# Designing a minibinder for a CG-1 domain-containing protein

The binder covers a mixed surface on its target, a CG-1 domain-containing protein from flowering plants (Mesangiospermae). It runs from a helix, over a loop with exposed hydrophobic side chains, to neighbouring strands, with charged residues scattered along the way.

Target sequence: MAGAAGRERDPLLRSEIHGFITYADGWWTDLNFEKLKAEAASRWFRPNEIYAVLANHERFKVHAQPIDKPVSGAIVLYDRKVVRNFRKDGHNWKKKKDGKTVQEAHEKLKIGNEERVHVYYARGEDNPNFFRRCYWLLDKLKMHTRDLVKFKNI

Starting binder, 92 residues with three helices: QLSSEESEALLKEVLKKLEQSSDTAIAREFFRLPERIYKNFRRKLDQLMKDEKNDDDDDDDGETSADRLDRIMDSYEENLENLIERFLKKLQ

Predicted structure:
């Protein structure tokens, strides 16, 4: 029975395991989160900045209830297992022709060549220059339960 | 029903145990199953995005786009959580 050493060290499998561990520990960058927070009122965040916030969600407050009428520059992090109705935020968002459903455009955002972030856009009815963007991760082996919601005038 | 933090902690635990394990069959099974769950999720998401562009179909019972997205996300999360729990038992 020459095969008694059945515990193999498969280098390709080990590399795949390391890749998942690195991925599950989160994508990390030198991004300065305090500076990013300070810039929230003046600009939209780039896809890699959104990814970094969502991937490092434990560094941020996760709100347990919807914020009422967030102002321009507001950034709010939710967990869908806790708050499902965060879109009911007190703002009058533009509706579809049926007058009932909020009109939201959406797209997948790339970082490099990989789609990593999904975003939904809503536009204010009372102020057409006011927008809401709802972001969440598309990465495999991550729980997609966190939503980052950002509000901004043009 | 696991919280988001519990699910994430258990996933990290599975990955660390897989890294330390010499059982290649369990590790290969773990790579294949999450890939299939993720591909199924992506297919459903892509279909949702196509359906939202064709906004002239009203035979739904008043369900919003957000409600449909929530169901797709819930299914993905549930399948992943079930897989994590199954592998924790195998790696015990």
């Amino acid at each position: 029975m020459a095969g008694a050493a059945g515990r193999e060290r498969d280098p390709l499998l080990r590399s795949e395991i390391h890749g998942f561990i690195t991925y599950a520990d989160g994508w990390w960058t030198d991004l300065n989160f305090e500076k990013l927070k300070a810039e929230a009122a003046s600009r939209w965040f780039r896809p890699n900045e959104i990814y970094a916030v969502l991937a490092n969600h434990e560094r941020f407050k996760v709100h347990a209830q919807p914020i009422d009428k967030p102002v321009s520059g507001a950034i709010v992090l939710y967990d869908r297992k806790v708050v499902r109705n965060f879109r009911k935020d007190g703002h009058n968002w533009k509706k579809k022709k049926d007058g009932k459903t909020v009109q939201e455009a959406h797209e997948k955002l790339k970082i490099g060549n990989e789609e990593r972030v999904h975003v939904y856009y809503a536009r204010g009815e009372d102020n057409p220059n006011f927008f809401r963007r709802c972001y969440w991760l598309l990465d495999k082996l991550k729980m997609h339960t966190r939503d980052l919601v950002k509000f901004k005038n043009i | 029903q696991l919280s988001s933090e519990e699910s994430e902690a258990l996933l990290k635990e599975v990955l660390k145990k897989l890294e330390q394990s010499s059982d290649t069959a369990i590790a290969r099974e773990f790579f294949r199953l999450p890939e299939r769950i993720y591909k199924n999720f992506r297919r459903k998401l892509d279909q949702l995005m196509k359906d939202e562009k064709n906004d002239d179909d009203d035979d739904d019972d008043g369900e919003t786009s957000a409600d449909r997205l929530d169901r797709i996300m819930d299914s993905y999360e549930e399948n992943l959580e079930n897989l994590i729990e199954r592998f924790l038992k195998k790696l015990q």

All structures and binding outcomes here are computed, not measured. Each mutant is made from the best design so far, the incumbent, and compared with it.

## Mutant 1

What happens with E to D at both positions 35 and 77?

Prediction: The pair is expected to help and is carried forward. Binder D35 keeps the salt bridge to target K140. Binder D77 preserves the contacts with target R80, M143 and T145, and adds a hydrogen bond to the H144 backbone. The shorter acid may fit this loop better, although neither change is tested alone.

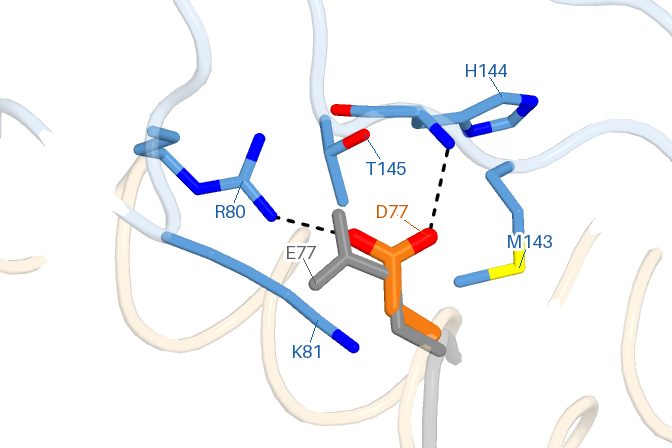
E to D at position 77, with the old side chain gray, the new one orange, and target R80, K81, M143, H144 and T145 blue. The close-ups each come from a single predicted structure, whose polar contacts are dashed; only those that persist from model to model count as bonds in the text.

## Mutant 2

How does F to E at position 41 fare, together with D to E at position 77?

Prediction: Predicted binding is reduced, so the incumbent stays. Binder F41 rests against target L138 and H144, whereas E41 only grazes L138. Binder E77 retains target T145 but loses R80, M143 and H144. Poorer packing and a loosened hold on the loop could both contribute.

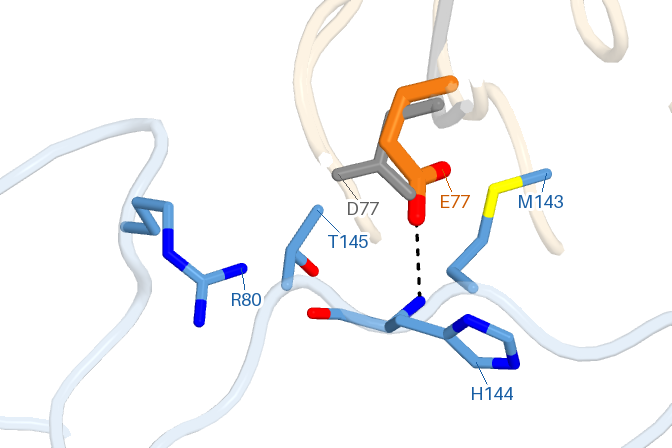
D to E at position 77, beside target R80, M143, H144 and T145.

## Mutant 3

What does L to F at position 15 do?

Prediction: Predicted binding is essentially unchanged, and leucine stays. Both side chains meet F20 and I21 on the target's helix. The ring also reaches target L141, without evident benefit.

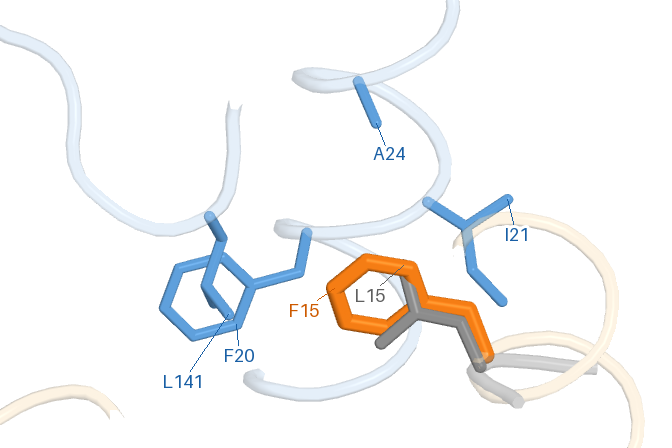
L to F at position 15, near target F20, I21, A24 and L141.

## Mutant 4

What follows from L to D at position 45?

Prediction: This is expected to hurt greatly and is dropped. L45, in the binder's second helix, lies against H118 on a target strand. The mutant cannot be placed reliably on the target, so its contacts are unknown. Aspartate probably pays a high price for leaving water where leucine packs comfortably.

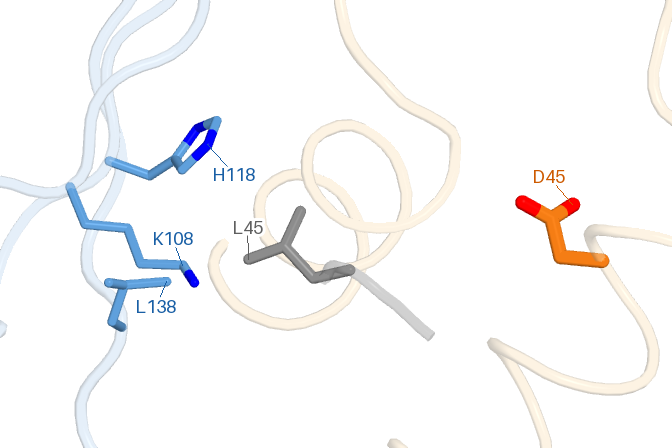
L to D at position 45, overlaid on the incumbent's pose, with target K108, H118 and L138.

## Mutant 5

What about S to H at position 4 with L to A at position 80?

Prediction: Predicted binding is sharply reduced, and the incumbent stands. Binder S4 hydrogen-bonds to target D79 and T145, while binder L80 covers target L141 and M143. No trustworthy arrangement emerges for the mutant. Histidine may crowd a small polar site, alanine may leave a hydrophobic gap, or both.

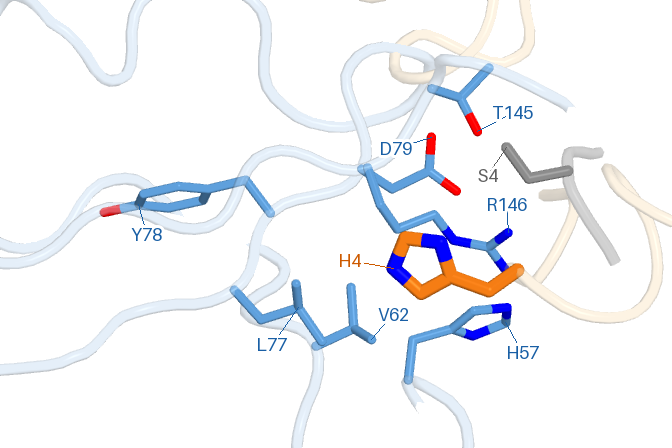
S to H at position 4, overlaid on the incumbent's pose, with target residues including H57, D79, T145 and R146.

## Mutant 6

How does D to K at position 70 turn out?

Prediction: It is expected to hurt badly, so aspartate remains. D70, in the binder's third helix, only brushes target R80 and R84, and the mutant's placement is uncertain. Such light contact hardly explains the loss, but repulsion between lysine and those arginines could.

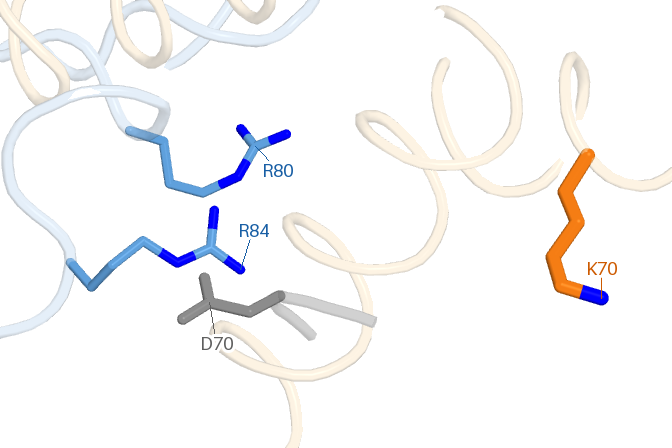
D to K at position 70, overlaid on the incumbent's pose, with target R80 and R84.

## Mutant 7

What is the effect of P to E at position 34?

Prediction: Predicted binding is improved, making this the incumbent. Like proline, glutamate touches target L141, but it also hydrogen-bonds to that residue's backbone and forms a salt bridge with target K140. These bonds need not be the cause: proline strains helices, and simply removing it may steady the binder's second helix.

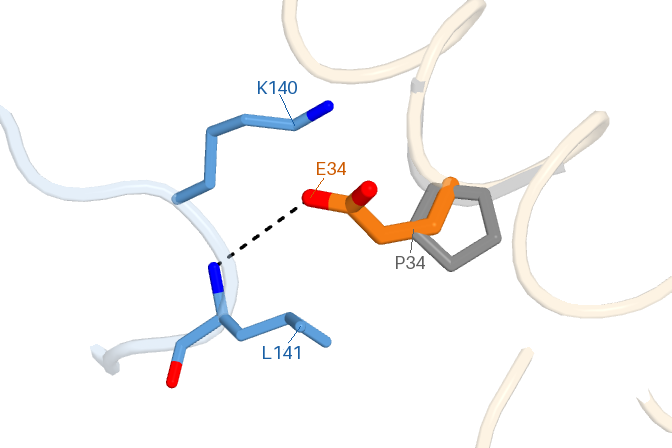
P to E at position 34, beside target K140 and L141.

## Mutant 8

What comes of M to R at position 73?

Prediction: The change is expected to help and is kept. Methionine sits against target W136 and H144. Arginine still meets W136, hydrogen-bonds to the H144 backbone and gains a salt bridge to target D147. Nearby, binder D70 pairs with target R80. Reaching D147 plausibly outweighs the cost of bringing a positive charge close to R80.

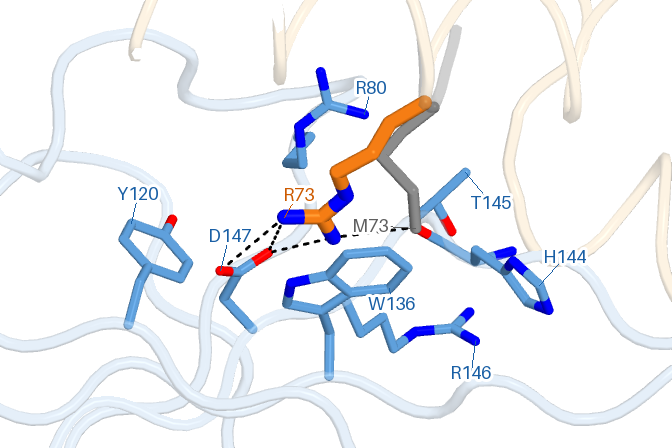
M to R at position 73, among target residues including R80, W136, H144 and D147.

## Mutant 9

Does S to T at position 65 make a difference?

Prediction: Little effect on binding is expected, and serine stays. Binder S65 has no lasting target contact, while threonine hydrogen-bonds with target E104 and touches H106. Elsewhere, binder E8 and L80 lose contact with target M143, perhaps offsetting the gain.

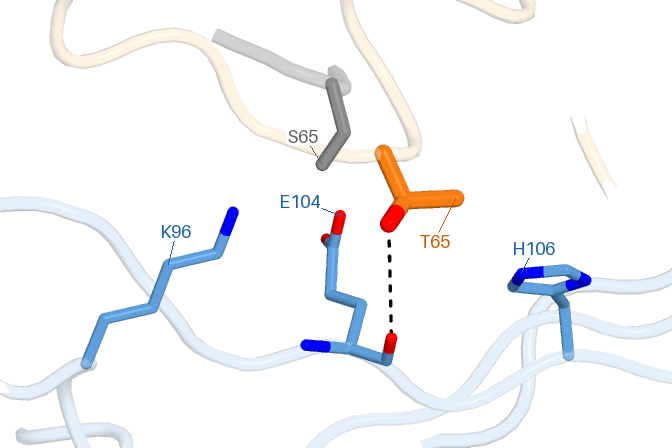
S to T at position 65, near target K96, E104 and H106.

## Mutant 10

What if E to D at position 34 accompanies E to A at position 81?

Prediction: Predicted binding is about the same, and neither change is adopted. Binder D34 keeps the salt bridge to target K140 but loses the hydrogen bond to L141. Binder A81 gives up a salt bridge to target K81 and contact with M143. These interactions seem dispensable, though new contacts from binder positions 64 to 66 may compensate.

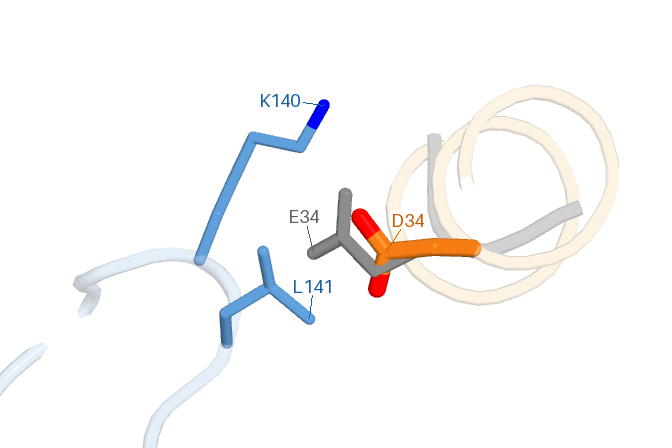
E to D at position 34, beside target K140 and L141.

## Mutant 11

How does R to K at position 73 compare?

Prediction: It is expected neither to help nor to hurt appreciably, so arginine remains. Lysine lacks the hydrogen bond to target H144, yet still lies against W136 and pairs with D147. A long, positive side chain therefore appears to be what matters.

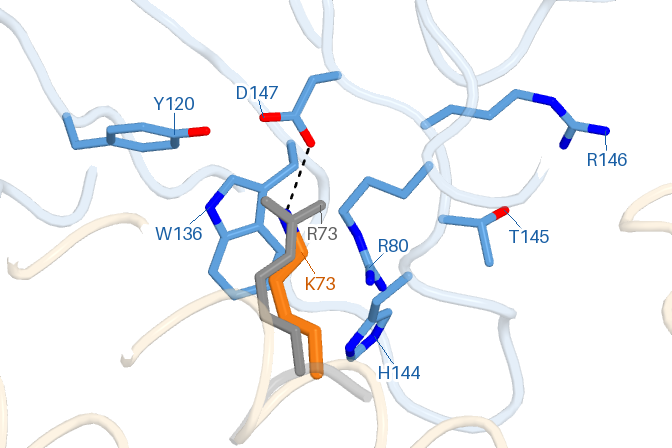
R to K at position 73, among target residues including R80, W136, H144 and D147.

## Mutant 12

What does F to Y at position 41 bring?

Prediction: Predicted binding holds roughly level, and phenylalanine stays. Tyrosine hydrogen-bonds to target W136 and H144 but gives up packing against W136 and L138. Binder D77 also loses its salt bridge to target R80, so gains and losses may cancel.

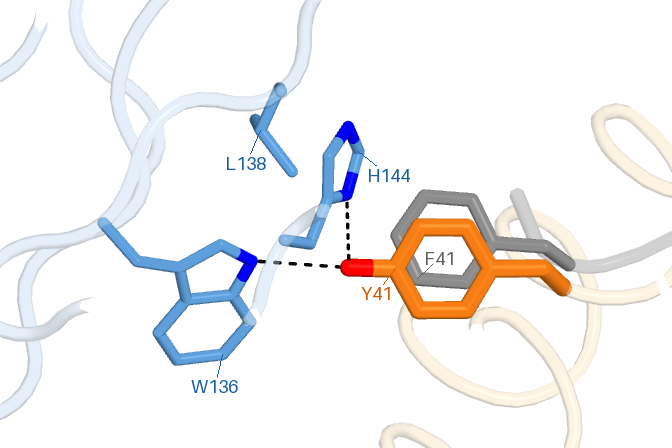
F to Y at position 41, with target W136, L138 and H144.

## Mutant 13

What results from D to Y at position 77 plus L to D at position 80?

Prediction: The pair is expected to hurt and is discarded. Binder Y77 touches target R80 and T145, but without the salt bridge to R80 or the hydrogen bond to H144. Binder D80 loses leucine's contact with target M143, and binder E34 loses its polar bonds to the same loop. Either change could be responsible.

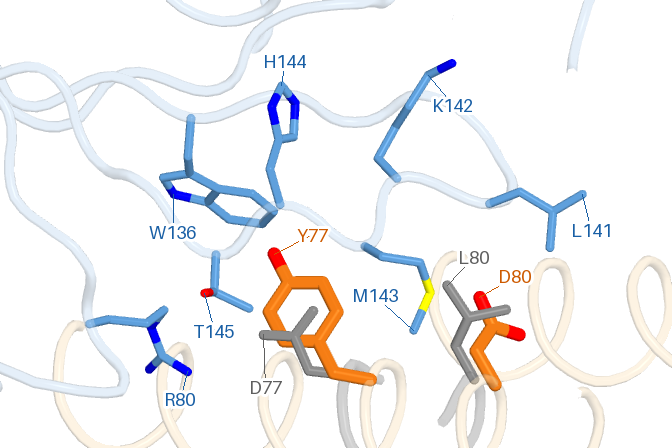
D to Y at position 77 and L to D at position 80, with target residues including R80, L141, M143, H144 and T145.

## Mutant 14

Where does E to A at position 34 lead?

Prediction: Predicted binding barely moves, and glutamate is retained. Alanine forfeits the salt bridge to target K140 and the hydrogen bond to L141, which it only skims. This suggests that the earlier gain came mostly from removing proline.

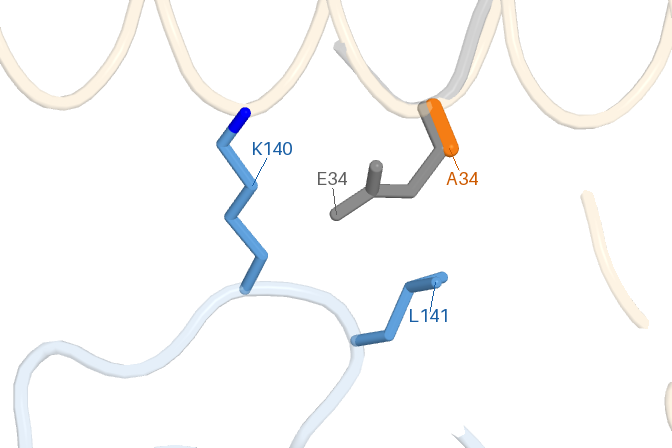
E to A at position 34, beside target K140 and L141.

## Mutant 15

What happens with Y to F at position 76?

Prediction: No real shift in binding is expected, so tyrosine stays. Either ring leans on target H144. Phenylalanine cannot make tyrosine's hydrogen bond to the backbone of target K142, which apparently contributes little.

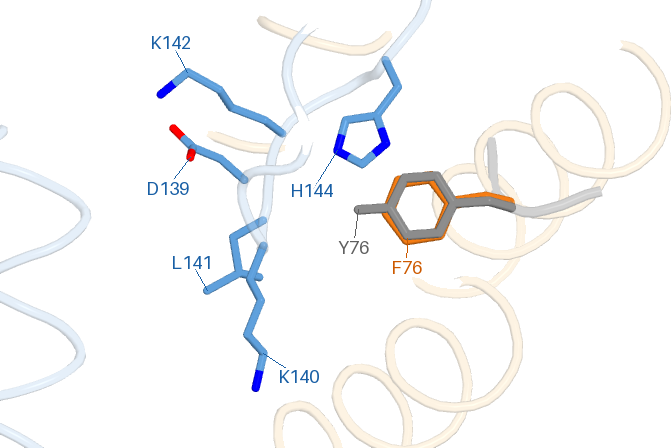
Y to F at position 76, near target D139, K140, L141, K142 and H144.

## The resulting design

The overall best is mutant 8, with predicted binding greatly improved over the start. It carries P to E at position 34, E to D at positions 35 and 77, and M to R at position 73.

Final sequence: QLSSEESEALLKEVLKKLEQSSDTAIAREFFRLEDRIYKNFRRKLDQLMKDEKNDDDDDDDGETSADRLDRIRDSYDENLENLIERFLKKLQ

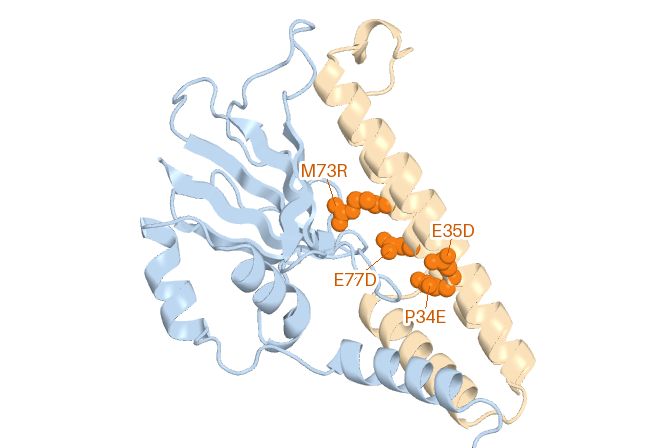
The whole final complex, with the target pale blue, the binder pale orange and side chains that differ from the start as orange spheres.

## What this target wants from a binder

The predictions favor hydrophobic packing supported by well-placed charges. Binder L45 covers target H118 and W136. Judging from paired changes, an aromatic ring at binder position 41 beside target H144 and a leucine at 80 against target M143 also look valuable, as may a small polar residue at 4.

Along the binder's third helix, the predictions favor aspartate at 70 near target R80, and arginine or lysine at 73 reaching target D147. Aspartate at 77, linking target R80 to the H144 backbone, appears to suit the site, though it is never changed alone.

Binder position 34 accepts glutamate, aspartate or alanine, 15 accepts leucine or phenylalanine, and 41 and 76 take phenylalanine or tyrosine. The predictions argue against proline at 34, lysine at 70 and acids in place of the hydrophobic anchors, most clearly at 45.